# Antibody variants against a Bacillus molybdenum cofactor oxidoreductase domain

The target is a molybdenum cofactor oxidoreductase dimerisation domain-containing protein from Bacillus.

Target sequence, possibly a single domain: MWAVSPNSMIVHPQNGQLIKHEVLDIFGWTWAENPIVSVEVSTDGGENWKEAIVEARKNVEWQKFSFRWLPKSAGEYLIIVRAFDSLGNCQPLTSRRNQVSRAMIFVQNSLDEKNLHPNID

Starting antibody Fv, with each chain numbered sequentially: VH: EVQLVQSGAEVKKPGESLKISCKGSGYTSTDSYIGWVRQMPGKGLEWMGDIVPEIGFIYYSEKFKVQVTISADKSISTAYLQWSSLKASDTAMYYCARRPEAQSLNFDYWGQGTLVTVSS VL: DIVMTQTPLSLSVTPGQPASISCRSSQSLANFFDINYLHWYLQKPGQSPQLLIYEASNRFEGVPDRFSGSGSGTDFTLKISRVEAEDVGVYYCMQTYELPSTFGQGTKVEIK

Computed backbone of the complex, before any changes:
């Protein structure tokens, strides 16, 4: 007998999406049998994790999450999302049906020369 | 304990150069932007641009990108705002302010301001 | 750019009386999950701005509970339930929904 393990789905940004260099709202859904109490987002392929905002559980409904972020540079980003339930279960990084949700995105280099060449001392 | 300490007031003539500074402490610099905000005499607040001092990446407001240069020295946690040739219209109070890298992106802590006066 | 419009631009208040300041944006500041990226600052005479309210309704640490923020979408209000002498200054709203970040014109609050 299995409880439904934590899961997530990134709604935005979509995998392969080309994004303007602007404030980006990473959002989507999480779900599990037990309430989701924490959602973490990585923008660097899992090296560093930040806490997202997650809706409080209502009955058995899926819970929204969001992580609003200004990318520090143009280029490629691997976005990863993992959810934790109230019992301490979390999405595994690989090898399961409920593994973490991923999106590879490309932030456009649409800025002028000053934004492309930071002042370096 | 977050502090942003700016360099002192400046009195300059048109055509002179100027570089003012903002030294930050009491927070994790890798998780923050430092923004520059102008307040002309008797006027409101205008965002000029942000820098991430740790990596030197800069966002300029379109209005200000050709008027000023934003830079940083990460070894001393200091951001800079500079002009190559001041005009009388650059007379203003200049604030630096911190915003966290994510979520609200609001300015939660401000420097004391640097008054720049440019007159003949 | 998102234009932020404050009303009134000036306000004279008897000590101990309430004050209310309106801020309207040229477009919605709410994200897909109804978080409003509108913030309120107070600039006291001779001082730098200080954060009062973030995300429309959350008081920043150390801010007295006589300050409250409300509103959503394009219409926002800052209320001071009982104005004190230390509340004198210019109040600004600011949006961080998109770049460039933009401020309202300011509302000067004075004691009469």
């Amino acid at each position: 007998m299995w409880a439904v393990s934590p899961n997530s789905m990134i709604v935005h940004p979509q995998n392969g999406q080309l994004i303007k260099h602007e404030v980006l709202d990473i959002f989507g859904w999480t779900w599990a049998e037990n309430p989701i109490v924490s959602v973490e987002v990585s923008t660097d392929g899992g090296e560093n994790w930040k806490e997202a905002i997650v809706e409080a559980r209502k009955n058995v409904e899926w819970q929204k999450f969001s992580f609003r972020w200004l990318p520090k540079s143009a280029g490629e980003y691997l976005i990863i999302v993992r959810a934790f339930d109230s019992l301490g279960n979390c999405q595994p990084l690989t090898s399961r049906r409920n593994q973490v949700s991923r999106a590879m995105i490309f932030v456009q280099n649409s800025l002028d020369e000053k934004n492309l060449h930071p002042n370096i001392d | 304990e977050v502090q942003l300490v700016q360099s002192g007031a400046e009195v300059k003539k048109p055509g002179e150069s100027l570089k003012i500074s903002c030294k930050g402490s009491g927070y994790t610099s890798t998780d923050s932007y430092i923004g520059w905000v102008r307040q002309m005499p008797g006027k409101g607040l205008e965002w000029m641009g942000d820098i991430v001092p740790e990596i030197g990446f800069i966002y300029y407001s379109e209005k200000f990108k050709v008027q000023v240069t934003i830079s940083a020295d990460k070894s001393i946690s200091t951001a800079y705002l500079q002009w190559s040739s001041l005009k009388a219209s650059d007379t203003a109070m200049y604030y630096c302010a911190r915003r966290p890298e994510a979520q609200s992106l609001n300015f939660d802590y401000w420097g004391q301001g640097t008054l720049v006066t440019v007159s003949s | 750019d998102i234009v932020m419009t404050q009303t009134p631009l000036s306000l004279s208040v008897t000590p101990g009386q309430p004050a209310s300041i309106s801020c309207r944006s040229s477009q919605s500041l709410a994200n897909f999950f109804d978080i409003n990226y509108l913030h309120w600052y107070l600039q006291k005479p001779g001082q730098s701005p200080q954060l009062l309210i973030y995300e429309a309704s959350n008081r920043f640490e150390g801010v007295p509970d006589r300050f409250s923020g409300s509103g959503s979408g394009t219409d926002f209000t800052l209320k001071i339930s009982r104005v004190e002498a230390e509340d004198v200054g210019v109040y600004y709203c600011m949006q961080t929904y998109e770049l460039p970040s933009t401020f309202g014109q300011g509302t000067k609050v004075e004691i009469k």

All structures here are computed, and whether a substitution strengthens, weakens or maintains binding is a prediction, not a measurement.

1. The first trial puts asparagine in place of heavy Tyr33, a CDR-H1 residue that lies against the target's Leu70 and hydrogen-bonds to its backbone. The variant is a poorer predicted binder than the starting design. It cannot be placed reliably on the target, but asparagine is probably too short to reach that backbone, and it has no ring to cover the leucine.

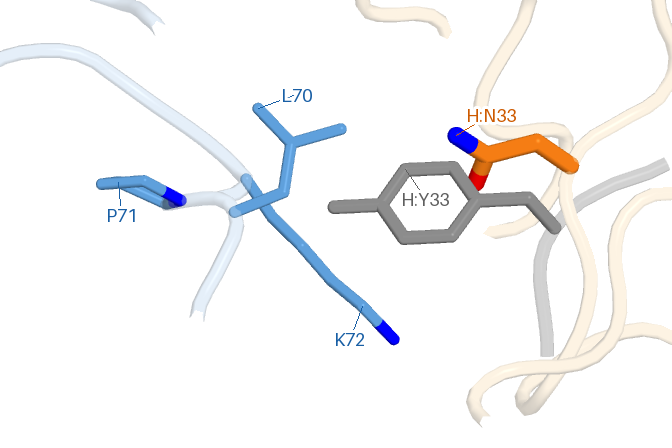
Asparagine (orange) in place of heavy Tyr33 (gray), with the target's Leu70, Pro71 and Lys72 in blue. The close-ups each come from a single predicted structure, whose polar contacts are dashed; the text goes by what most predictions agree on, which may be fewer bonds.

2. In CDR-L3, asparagine goes in place of light Tyr97, whose backbone hydrogen-bonds to the target's Arg68. The modelled interface deteriorates, and the pose becomes uncertain. Asparagine could make the same backbone bond, so that contact alone does not explain the result.

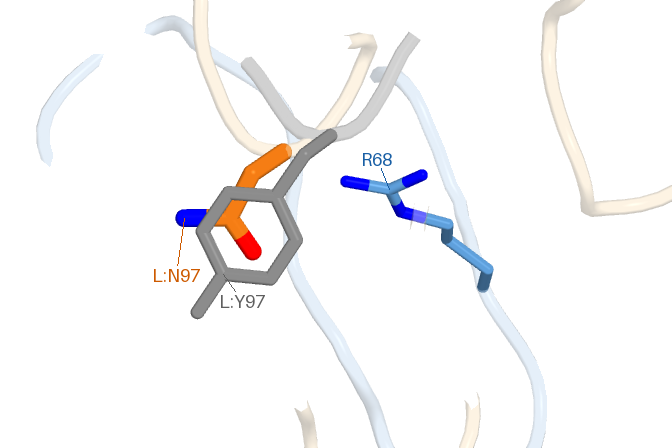
Asparagine in place of light Tyr97, beside the target's Arg68.

3. Next comes lysine in place of heavy Ala102, which rests against the target's Phe67 from CDR-H3. The substitution is expected to reduce affinity. No dependable pose emerges, but charge is a plausible cause: neighbouring heavy Glu101 pairs with the target's Lys50 and Lys72, so the new lysine would enter an already positive region.

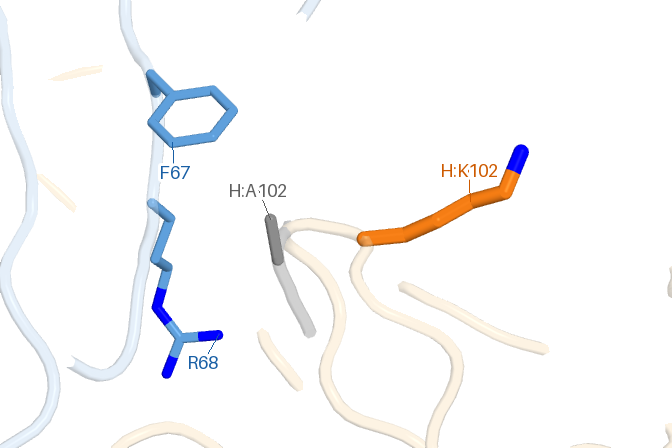
Lysine in place of heavy Ala102, overlaid on the earlier pose with the target's Phe67 and Arg68.

4. This trial has aspartate in place of heavy Leu105, a CDR-H3 side chain in hydrophobic contact with the target's Val23. The result is a poorer predicted binder, and the starting design remains the best so far. The new contacts are unresolved, though burying a carboxylate beside valine would probably strip away its water with little in return.

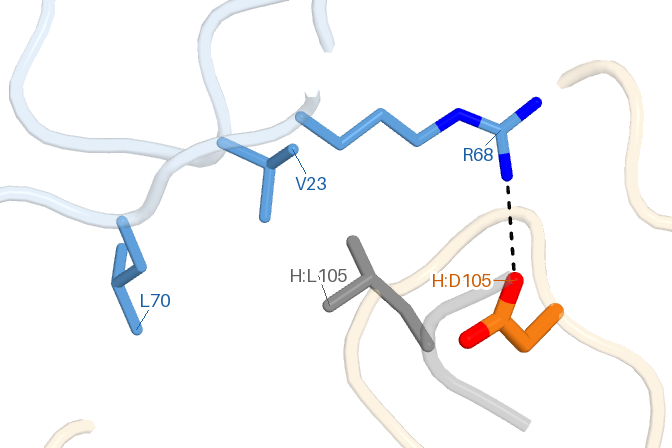
Aspartate in place of heavy Leu105, with the target's Val23, Arg68 and Leu70.

5. Glutamate is now tried in place of heavy Ala102, the small residue against the target's Phe67. The modelled interface improves, and the substitution is carried forward. The glutamate lies along the target's Trp69 and Leu70, hydrogen-bonds to the Leu70 backbone and forms a salt bridge with Lys72. Nearby, heavy Tyr33 moves its hydrogen bond to target Lys72, heavy Glu101 releases target Lys50, and heavy Gln103 leaves target Ile53. Taken with the lysine result, this suggests that the site has room for a longer side chain and prefers negative charge.

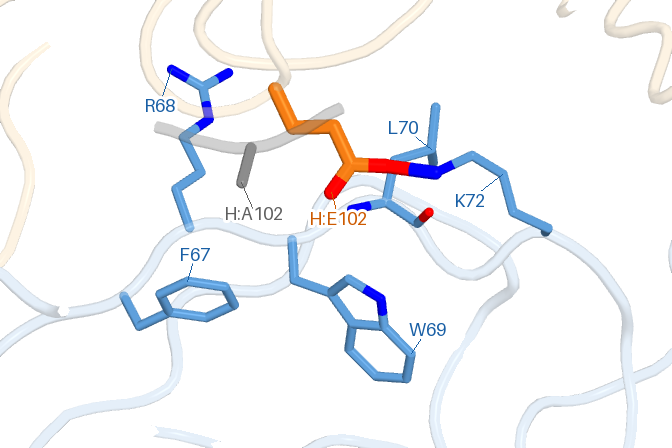
Glutamate in place of heavy Ala102, with the target's Phe67, Trp69, Leu70 and Lys72.

6. Lysine in place of light Glu98 reverses a CDR-L3 charge that sits close to the target's similarly charged Glu22. Predicted affinity is about the same as for the best design so far, so glutamate stays. The lysine finds no consistent partner, and the apparent repulsion it removes probably costs little.

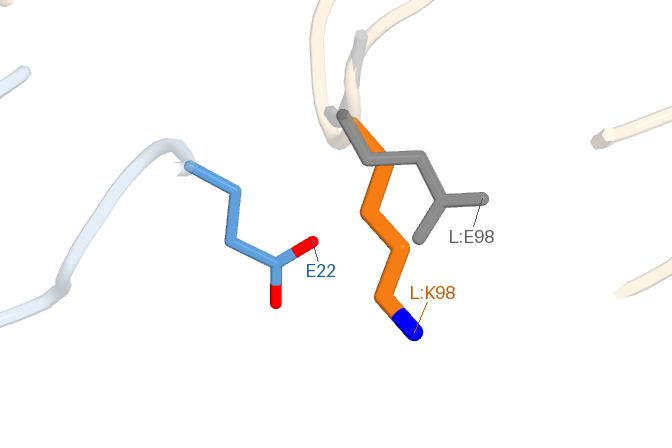
Lysine in place of light Glu98, near the target's Glu22.

7. In CDR-H1, tryptophan goes in place of heavy Asp31, which forms a salt bridge with the target's Lys50. This is expected to reduce affinity sharply, and the antibody no longer adopts a well-defined pose. The lost charge pair, the bulk of the indole, or both could be responsible.

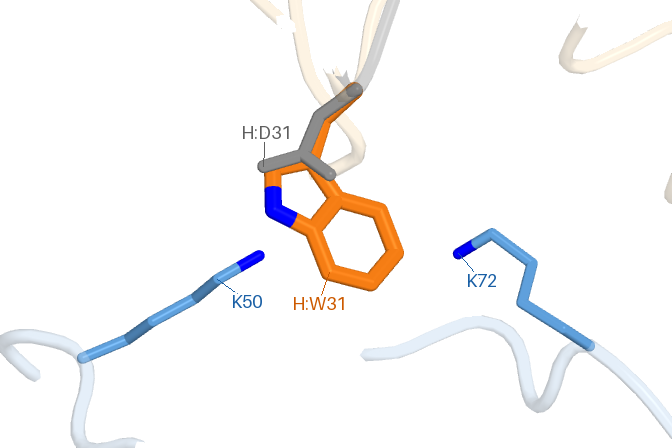
Tryptophan in place of heavy Asp31, overlaid on the earlier pose with the target's Lys50 and Lys72.

8. This trial puts isoleucine in place of light Asn31 in CDR-L1, which only grazes the target's Asp25 and Ser66 in the best design so far. The modelled interface deteriorates. There is no trustworthy pose to inspect, but a branched hydrocarbon probably suits these polar neighbours less well than an amide that can hydrogen-bond to them.

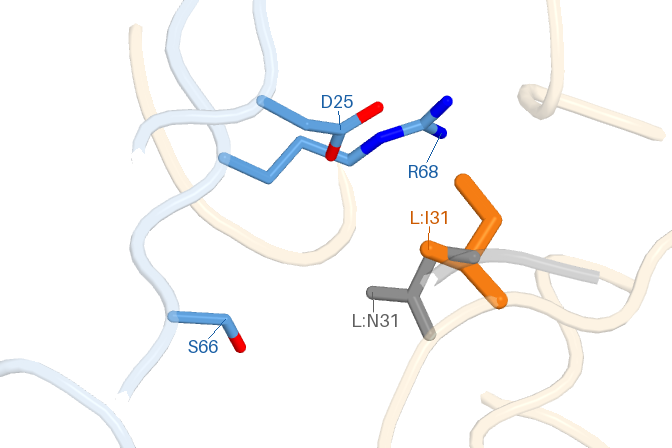
Isoleucine in place of light Asn31, with the target's Asp25, Ser66 and Arg68.

9. Leucine goes in place of heavy Gln103, a CDR-H3 residue lying against the target's Arg68. The variant is a far poorer predicted binder, with no clear placement on the target. In the starting design, the glutamine side chain hydrogen-bonds to the target's backbone at Glu51 and Arg68, which suggests that this position needs a polar tip.

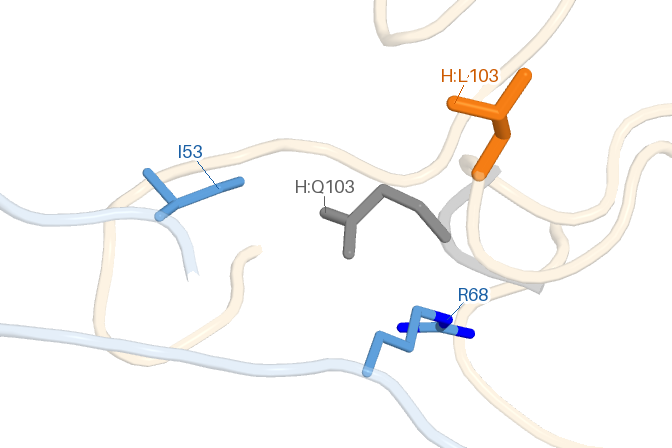
Leucine in place of heavy Gln103, with the target's Ile53 and Arg68.

10. In CDR-H2, threonine goes in place of heavy Ile55, which leans on the target's Lys72. The substitution is expected to enhance affinity greatly, giving a new best design so far. Threonine keeps the contact and adds a hydrogen bond to that lysine's backbone. The pose also shifts: heavy Tyr33 regains its bond to the backbone of target Leu70 and touches target Lys72, while heavy Phe57 reaches target Ser73. Heavy Glu102 gives up its hydrogen bond and salt bridge. The gain probably reflects both the new hydroxyl and this reseating.

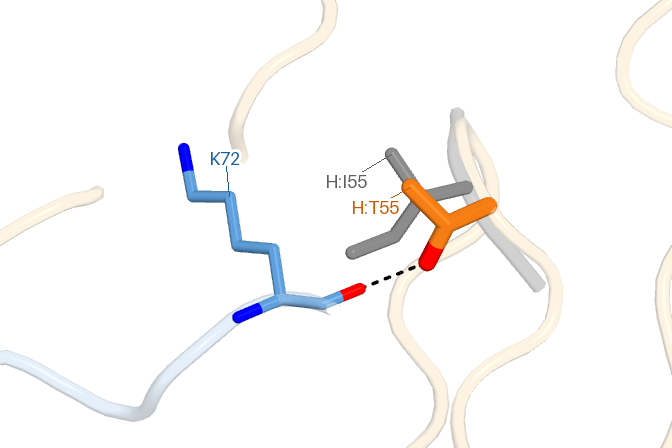
Threonine in place of heavy Ile55 at the target's Lys72, with the earlier antibody overlaid on the new pose.

11. Next is leucine in place of heavy Phe57, whose ring extends from CDR-H2 across the target's Lys72, Ser73, Ala74, Val107 and Ser110. The modelled interface deteriorates severely. Leucine retains target Lys72 and Ser73 and picks up Asn109, but loses the rest. Heavy Glu101 also loses its salt bridges, although heavy Glu102 gains one with target Lys50. The broad ring seems to cover this surface in a way leucine cannot.

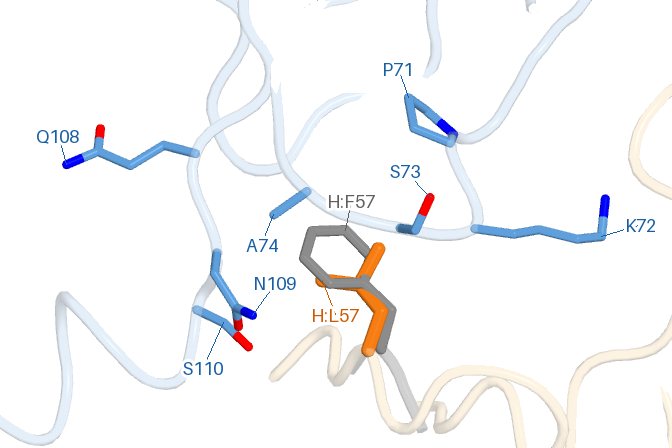
Leucine in place of heavy Phe57, with the target's Lys72, Ser73, Ala74, Asn109 and Ser110.

12. Leucine is also tried in place of light Phe33, a CDR-L1 residue contacting the target's Ile53, Val54, Glu55, Lys64, Phe65 and Ser66. This variant is a better predicted binder and is carried forward. Leucine holds the same patch except for Val54. Elsewhere, heavy Lys65 gains a backbone hydrogen bond to target Lys114, heavy Gln103 trades a bond to target Ser66 for contact with Ile53, and light Asp34 loses a salt bridge with target Lys64. A smaller side chain may settle more easily on these strands, though the mixed changes give no clear explanation.

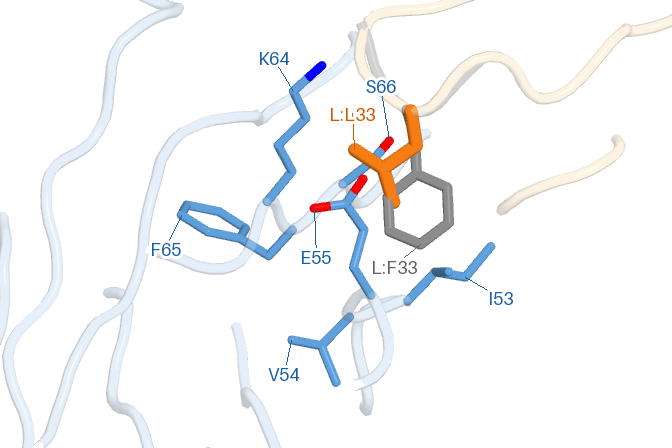
Leucine in place of light Phe33, with target residues Ile53 to Glu55 and Lys64 to Ser66.

13. Alanine in place of light Glu98 removes the acidic group near the target's Glu22. The modelled interface is essentially no better or worse, and glutamate is retained. Alanine just brushes the target's Val23; as with lysine, the side chain here seems to matter little.

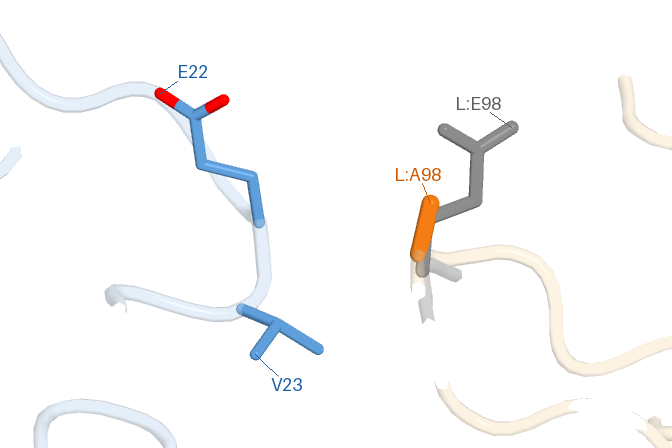
Alanine in place of light Glu98, with the target's Glu22 and Val23.

14. Valine goes in place of light Leu33, which covers the target's Ile53, Glu55 and Lys64 to Ser66. Expected affinity hardly changes, so leucine stays. Valine reaches the same residues, while light Asp34 comes near the like charge of target Glu55. Either aliphatic side chain appears sufficient for this patch.

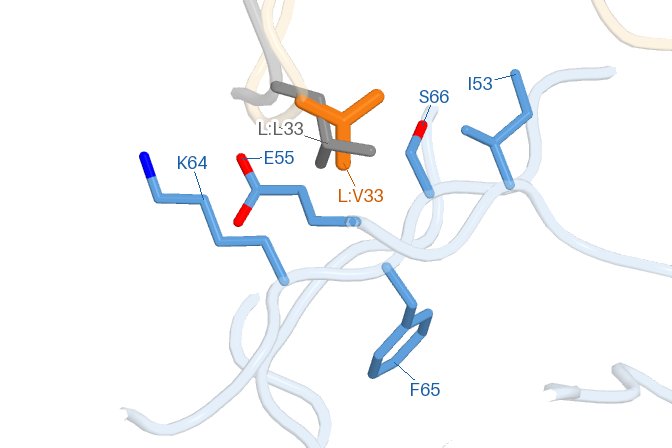
Valine in place of light Leu33, with the target's Ile53, Glu55, Lys64, Phe65 and Ser66.

15. This trial puts isoleucine in place of light Phe32 in CDR-L1, which nestles against the target's Phe27, Gly28, Trp29 and Lys64 and bonds to that lysine through its own backbone. The substitution is expected to reduce affinity. Isoleucine still touches target Phe27 and Lys64, but the other contacts and the hydrogen bond disappear. An aromatic ring probably fits this aromatic patch better, and new contacts from heavy Gln103 and Leu105 apparently do not compensate.

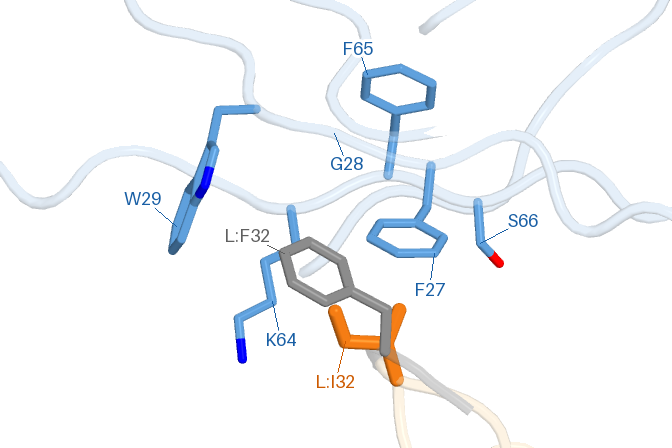
Isoleucine in place of light Phe32, with the target's Phe27, Gly28, Trp29 and Lys64.

The best design overall is that of trial 12, which combines heavy Thr55, heavy Glu102 and light Leu33. It is a far better predicted binder than the starting design, and its interface is modelled with confidence.

Its sequence: VH: EVQLVQSGAEVKKPGESLKISCKGSGYTSTDSYIGWVRQMPGKGLEWMGDIVPETGFIYYSEKFKVQVTISADKSISTAYLQWSSLKASDTAMYYCARRPEEQSLNFDYWGQGTLVTVSS VL: DIVMTQTPLSLSVTPGQPASISCRSSQSLANFLDINYLHWYLQKPGQSPQLLIYEASNRFEGVPDRFSGSGSGTDFTLKISRVEAEDVGVYYCMQTYELPSTFGQGTKVEIK

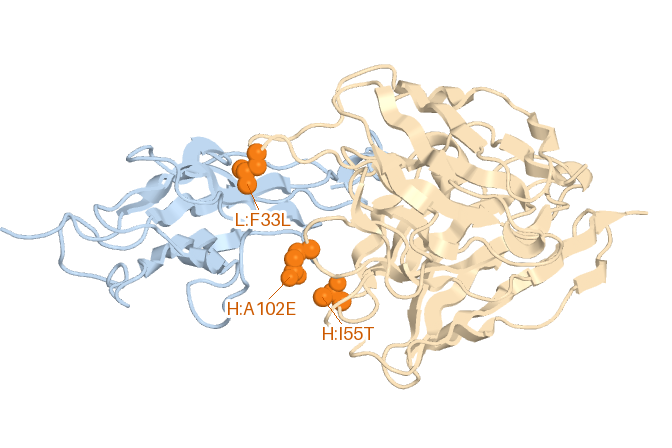
The whole complex, with the target pale blue, the antibody pale orange, and heavy Thr55, heavy Glu102 and light Leu33 as orange spheres.

Around the target's Lys50 and Lys72, the predictions favor acidic side chains: heavy Asp31, Glu101 and Glu102, although Glu101 is never varied and Glu102 ends up against target Phe67 without a salt bridge. Along the target's Arg68 to Ala74, they favor side chains that hydrogen-bond to backbone, namely heavy Tyr33, Thr55 and Gln103, supported by the ring of heavy Phe57 and the hydrophobic heavy Leu105.

On the light chain, they favor polar Asn31 beside target Asp25 and Ser66, aromatic Phe32 against target Phe27 and Trp29, leucine or valine at position 33, and tyrosine over asparagine at 97. Light position 98 tolerates acidic, basic or small neutral residues. The changes to avoid are positive charge at heavy 102, a carboxylate at heavy 105, a bulky neutral residue at heavy 31, hydrocarbons in place of the amides at heavy 103 and light 31, and loss of the rings at heavy 33, heavy 57 and light 32.